The target is a YdhG-like domain-containing protein from Bacteroidota.

Target sequence: MTPPSQLDQFLASYDEQIIYNALVLRELVISTLPDITEQIDVSAKMIAYCYGNKYAELICVIIPSKKGLKLGFNRGTSLPDPNGLLKGTGKISRYVEIKKTEDIQDPAVKVLIEEGLKLYREQITK

Starting minibinder sequence: MEELLREARRSPEYVEEVFRFVEAAKRGAPFDPSSLSPEARKILRRIKRFLFRRVGVKKPPPLSDENYISFLYIFLKRLRRRIRQ

Structure prediction before any mutation:
Amino acid sequence: MTPPSQLDQFLASYDEQIIYNALVLRELVISTLPDITEQIDVSAKMIAYCYGNKYAELICVIIPSKKGLKLGFNRGTSLPDPNGLLKGTGKISRYVEIKKTEDIQDPAVKVLIEEGLKLYREQITK
Amino acid sequence: MEELLREARRSPEYVEEVFRFVEAAKRGAPFDPSSLSPEARKILRRIKRFLFRRVGVKKPPPLSDENYISFLYIFLKRLRRRIRQ
């Protein structure tokens, strides 16, 4: 008996380029955020990353679509973005567009994830 | 994809062998392609070549074993389904 993993099922409807890039981005997120909790939200069509039992505050989310992939930050307006990677028109949320694998390799992407963790840590110590 | 499907339909037993190999790896078995029959190993190489072309990188960055196995597994499930159509 081979129950499908929730991750495999979630990604199965996307094009192979999107699947591959989502997995590369996933490795970056998990390797950057120690002991992060990964939650697959099928109805919201995203992979959410938060810590422990305090999941009301997301660090970041991976959002695949038919045309591409986004790395979302729910308080993206509060993150330093000197290289101008953050896009979006939400009140506080922003995202990085991932069009190709090389976009994930930009060191500024890892820095944004690290800044998301820093912002979270500042919040829980107050 | 049509050429890969045509070849896969000529050798469904070897596609199944590759799928079972990858499925076992998802459960923690070693990912060692030398354990495959030569025909199944050839099909695995063809699948890998197709996927490298599809993702558009000259040499994709190494994924962890877990993520690489998931990538192959997802594709093999699709391929198995399409062989039957």

All structures and binding effects described here are computed predictions, and none is measured.

## Variant 1

S64V scores below the starting design. Binder Ser64 hydrogen-bonds to target Glu27 through both backbone and side chain, while valine keeps no lasting contact. The lost bonds may matter, or a branched, nonpolar residue may suit this loop before helix 4 poorly.

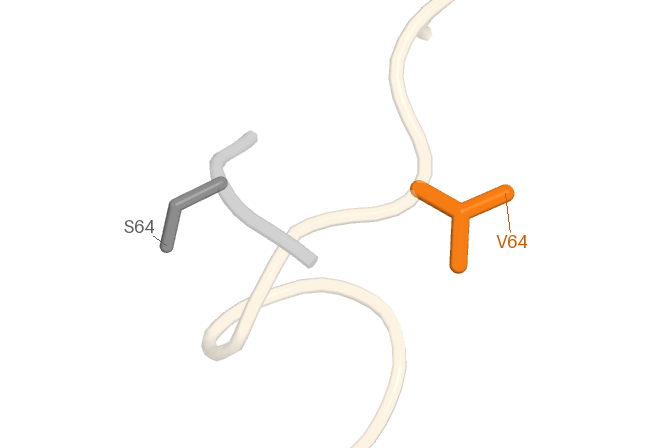
S64V is shown with the old side chain gray and the new one orange; target residues, blue in the close-ups, are too distant to appear here. Each close-up shows one of several predicted models, with close polar atoms joined by dashes; the description keeps to bonds found in a majority of the models.

## Variant 2

R78H is strongly disfavored by the calculation. Arg78, in binder helix 4, hydrogen-bonds to the backbone of target Ala12 and Tyr14 and forms a salt bridge with target Glu16. The variant cannot be placed reliably. Histidine, shorter and mostly neutral, probably cannot replace these interactions.

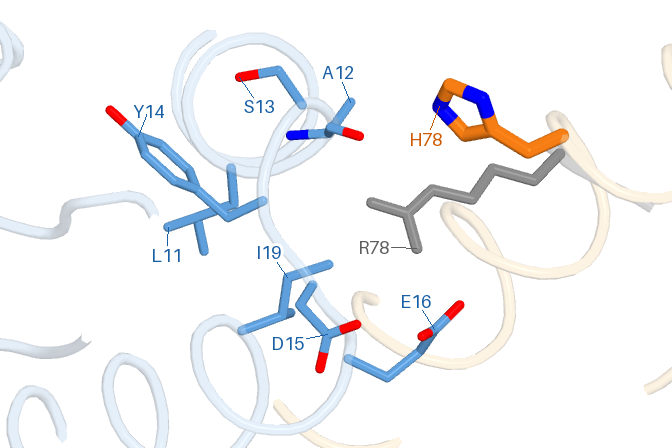
R78H is overlaid on the earlier pose, near target Ala12, Tyr14 and Glu16.

## Variant 3

K26E/P60I/L63H/F75E is a much poorer predicted binder than the start. Its pose is uncertain, leaving only the old contacts as clues. Binder Lys26 pairs with target Asp8 and binder Phe75 rests on target Glu16, so both new glutamates could meet repulsion. The loop mutations may also disturb packing around target Tyr20.

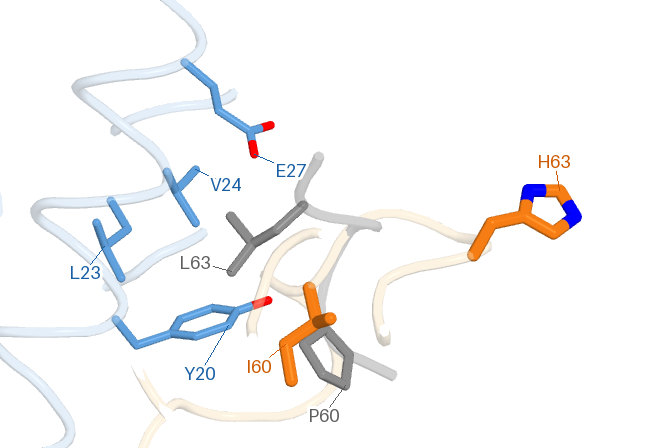
L63H and P60I are overlaid on the earlier pose, with target Tyr20, Leu23, Val24 and Glu27.

## Variant 4

The predicted effect of R54S/P60F/L63K/F71N is strongly negative, and no dependable pose emerges. In the start, binder Arg54 forms salt bridges with target Asp15 and Glu16, and binder Phe71 covers target Ile19, Tyr20 and Leu23. Losing that charge or ring could hurt, as could the loop changes.

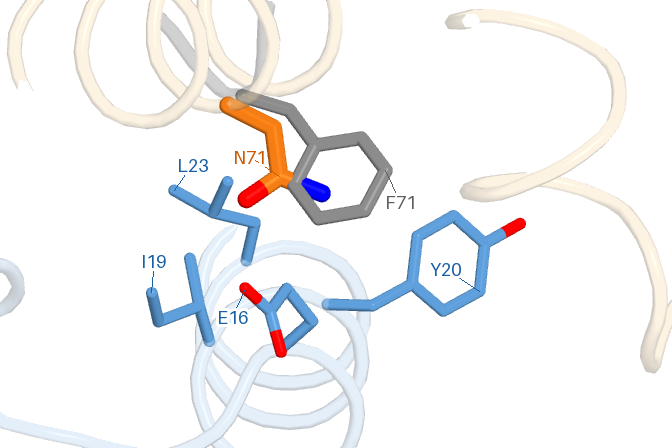
F71N is overlaid on the earlier pose, with target Glu16, Ile19, Tyr20 and Leu23.

## Variant 5

R27L/P61G/S70A/F75G scores far below the start, which remains the running best. Binder positions 27 and 70 lose hydrogen bonds to target Thr2 and Asp8, respectively. The glycines give up most of the packing their predecessors make on target Tyr20, Thr101 and Glu16, and Gly75 may also loosen binder helix 4.

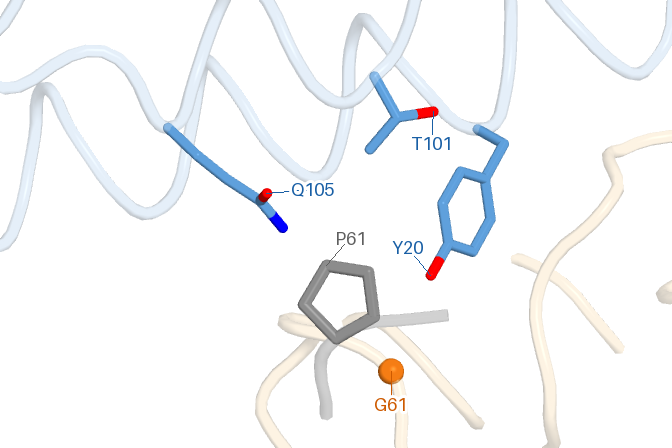
P61G is shown with target Tyr20, Thr101 and Gln105.

## Variant 6

E23S/V55L/N67V/R78K is favored by the calculation and becomes the running best. Binder Val67 trades asparagine's hydrogen bonds to target Arg26 and Glu27 for packing across target Tyr20, Leu23, Val24 and Glu27. Leu55, in binder helix 3, reaches target Gln17 as well as Tyr20. Binder Lys78 preserves arginine's polar contacts, and binder position 23 makes no lasting contact either way.

Broader nonpolar packing may explain the gain, though no mutation is isolated. The pose also shifts, separating binder Lys26 from target Asp8.

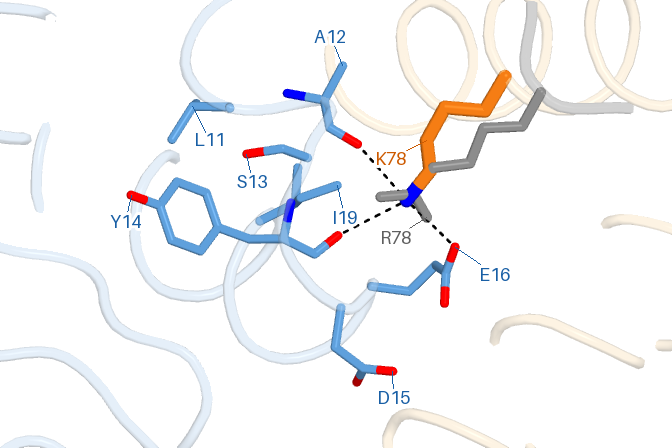
R78K is shown with target Ala12, Tyr14, Glu16 and their neighbors.

## Variant 7

K77M is expected to help and is carried forward. Lys77, in binder helix 4, has no stable target partner, whereas methionine lies against target Pro4 and Asp8. Its flexible, uncharged chain plausibly suits the proline ring. Binder Phe19 also meets target Met1, and binder Lys26 regains its salt bridge with target Asp8.

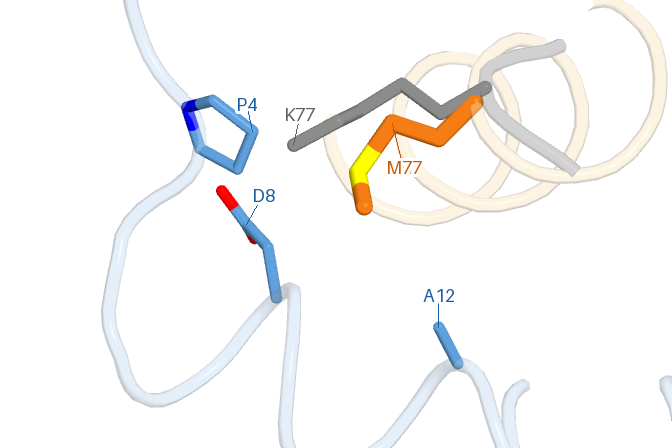
K77M is shown with target Pro4, Asp8 and Ala12.

## Variant 8

K26Y/R27M/L55V/I74L scores far below the running best. Binder Ile74 contacts target Asp8, Leu11, Ala12 and Ile19, but leucine keeps only Asp8, suggesting that shape matters here. Binder Tyr26 replaces a salt bridge with packing and hydrogen bonds around target Ser5 and Asp8. Binder Met27 loses the hydrogen bond to target Thr2, and binder Val55 falls short of target Gln17.

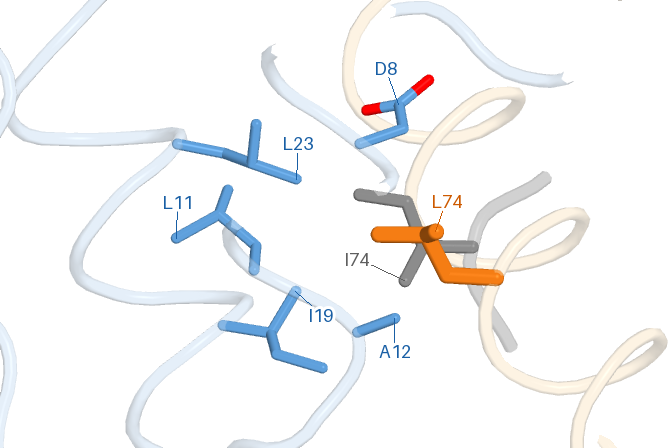
I74L is shown with target Asp8, Leu11, Ala12, Ile19 and Leu23.

## Variant 9

The predicted effect of E16K is about neutral, so it is not kept. Glu16 of binder helix 2 only grazes target Met1, and lysine finds no lasting partner. This position seems too peripheral for its charge to matter.

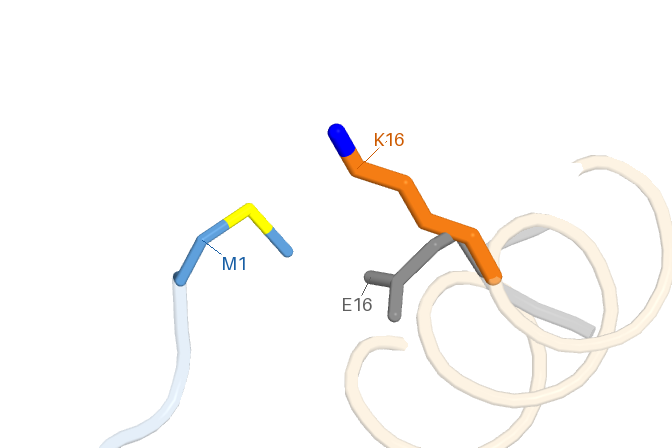
Binder mutation E16K is shown with target Met1.

## Variant 10

L44Y/S64D/Y68W/Y73F is a better predicted binder and becomes the running best. Binder Phe73 exchanges tyrosine's hydrogen bond to the target Thr2 backbone for packing on that residue, while staying against target Pro4 and Asp8. Binder positions 44 and 68 remain without persistent target contacts, and binder Asp64 loses serine's bond to target Glu27.

These contacts do not clearly explain the gain. The Glu27 bond appears dispensable here, and aspartate, which like serine often caps helices, may fit the loop better than valine.

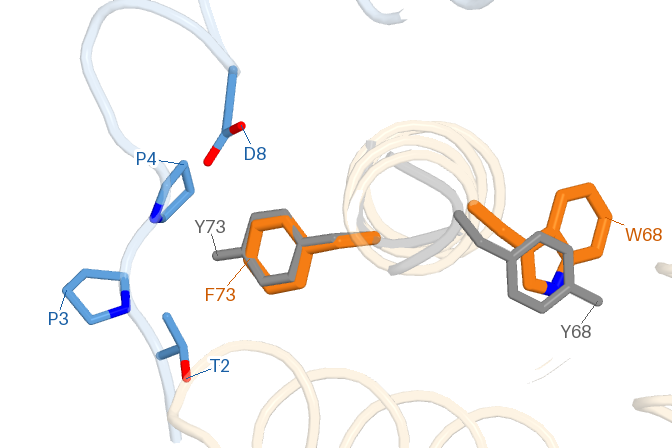
Y73F and Y68W are shown with target Thr2, Pro3, Pro4 and Asp8.

## Variant 11

R20V/L55I/I74V/K78P is expected to hurt. Binder Val74 retains isoleucine's partners and binder Ile55 stays on target Tyr20, but binder Val20 only brushes target Met1. A likely cost is binder Pro78, which loses lysine's links to target Ala12, Tyr14 and Glu16 and may distort its helix.

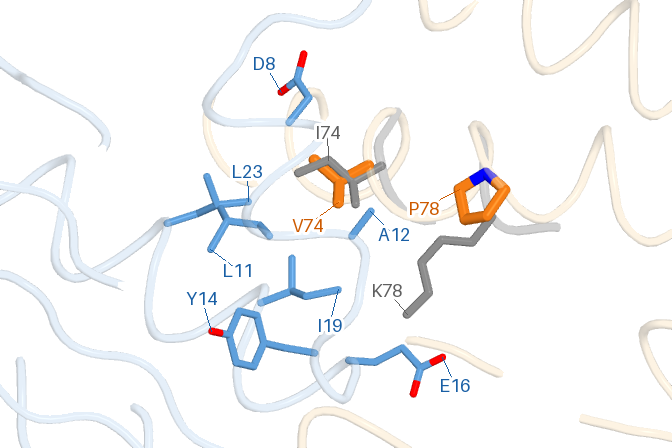
I74V and K78P are shown with target residues including Leu11, Ala12, Tyr14, Glu16 and Ile19.

## Variant 12

E13R scores about level with the running best and is not carried forward. Neither side chain at this position in binder helix 2 holds a contact with the target, consistent with a tolerated charge reversal.

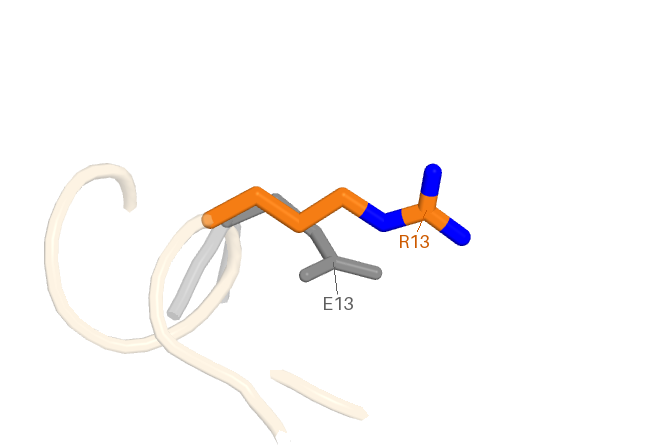
E13R is shown with no target residue near enough to draw.

## Variant 13

R20T/R54E/F71L/I74T has a strongly negative predicted effect. Binder Glu54 loses the salt bridges to target Asp15 and Glu16 and may be repelled by them. The polar binder Thr74 loses target Asp8 and Leu11, and binder Thr20 leaves target Met1. Binder Leu71 keeps phenylalanine's partners, making it a less obvious cause.

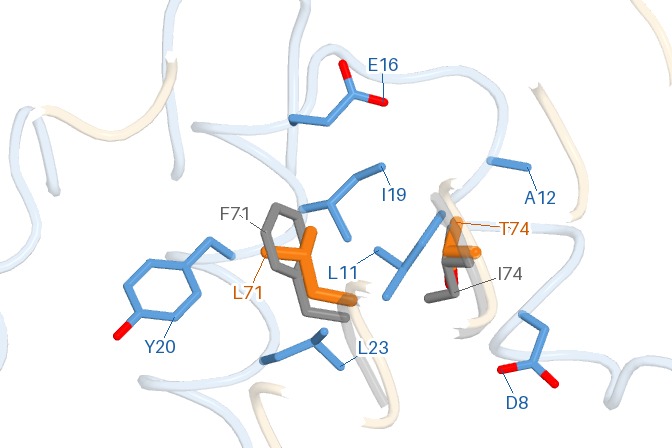
I74T and F71L are shown with target residues including Leu11, Ala12, Ile19 and Tyr20.

## Variant 14

The calculation strongly disfavors A24R/R27G/F71Y/K78F. Binder Phe78 cannot supply lysine's hydrogen bonds or salt bridge, binder Gly27 nearly lets go of target Thr2, and binder Arg24 finds no partner. Binder Tyr71 adds a hydrogen bond to the target Glu16 backbone and reaches target Leu23, but any benefit is outweighed.

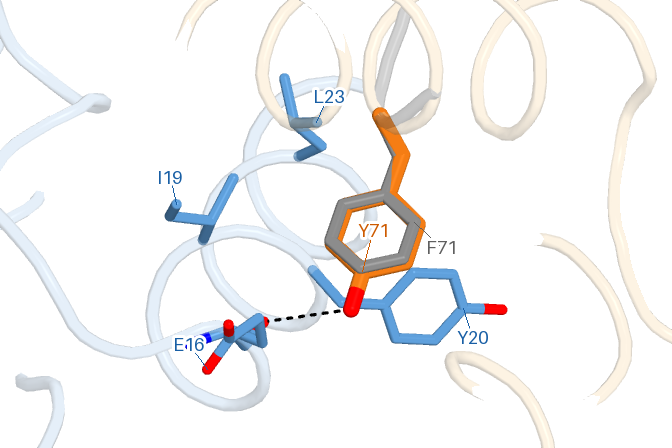
F71Y is shown with target Glu16, Ile19, Tyr20 and Leu23.

## Variant 15

L55V/D64S/V67N/F73Y, which restores four starting residues, scores below the running best. Binder Ser64 and Tyr73 recover hydrogen bonds to target Glu27 and Thr2, respectively. However, binder Asn67 only skims the surface around target Leu23, and binder Arg54 loses target Glu16. The recovered bonds seem worth less than the lost packing and salt bridge.

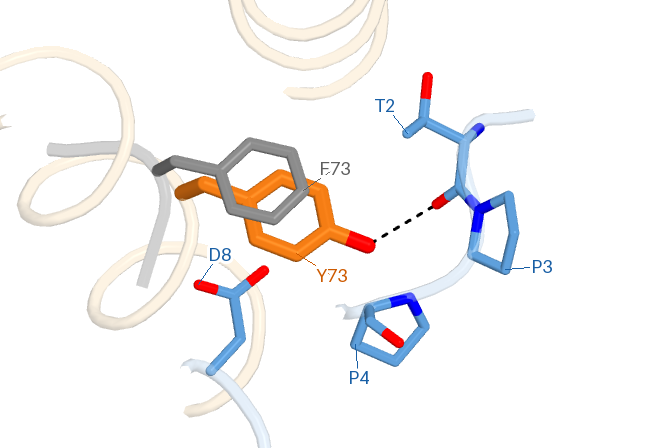
F73Y is shown with target Thr2, Pro3, Pro4 and Asp8.

## Variant 16

V57F/F71L/F73Y/K78P is a far poorer predicted binder. Phe57, in a binder loop, settles against target Tyr20, and binder Tyr73 bonds to the target Thr2 backbone. Binder Leu71 loses target Glu16, however, and binder Pro78 again gives up all of lysine's contacts, probably contributing to the decline.

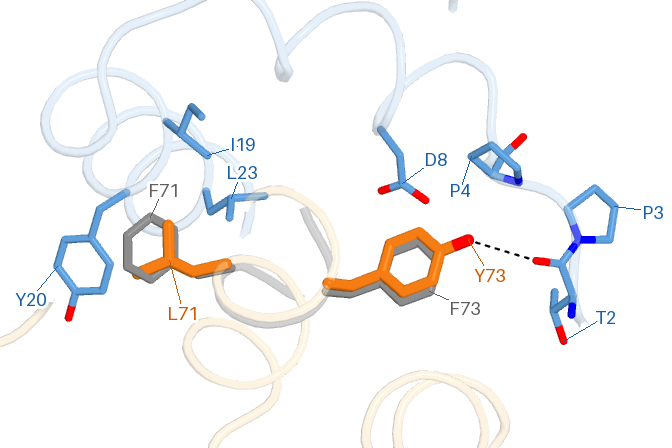
F73Y and F71L are shown with target residues including Thr2, Pro4, Asp8, Ile19 and Tyr20.

## The overall best

Variant 10 is the best design and a far better predicted binder than the start. It carries E23S/L44Y/V55L/S64D/N67V/Y68W/Y73F/K77M/R78K, and its interface is modelled with confidence.

Final sequence: MEELLREARRSPEYVEEVFRFVSAAKRGAPFDPSSLSPEARKIYRRIKRFLFRRLGVKKPPPLDDEVWISFLFIFLMKLRRRIRQ

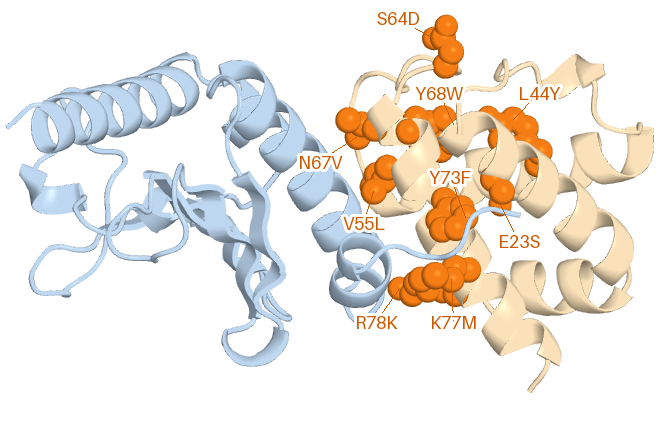
The final complex shows the target in pale blue, the binder in pale orange, and side chains that differ from the start as orange spheres.

## What the predictions favor

The predictions favor a nonpolar face on binder helix 4. Its Val67, Phe71 and Ile74 cover the target surface around Leu11, Ala12, Ile19, Tyr20 and Leu23, supported by binder Leu55 and Phe75. Binder Phe73 and Met77 extend this face to target Pro4 and Asp8. Only Met77 has a predicted benefit isolated by a single mutation.

Around that face, the calculation prefers long, positive binder side chains: Lys26 for target Asp8, Arg54 for target Asp15 and Glu16, and Arg27 for target Thr2. At binder position 78, it favors lysine or arginine, both of which reach target Glu16 and the nearby backbone.

Histidine at binder position 78 and valine at 64 are each disfavored alone. Combined mutations argue, less directly, against acidic residues facing the target's acids, glycine at packing positions, proline or phenylalanine at 78, and leucine or threonine at 74. Extra hydrogen bonds do not reliably improve predicted binding, and charge reversals at binder positions 13 and 16 change little.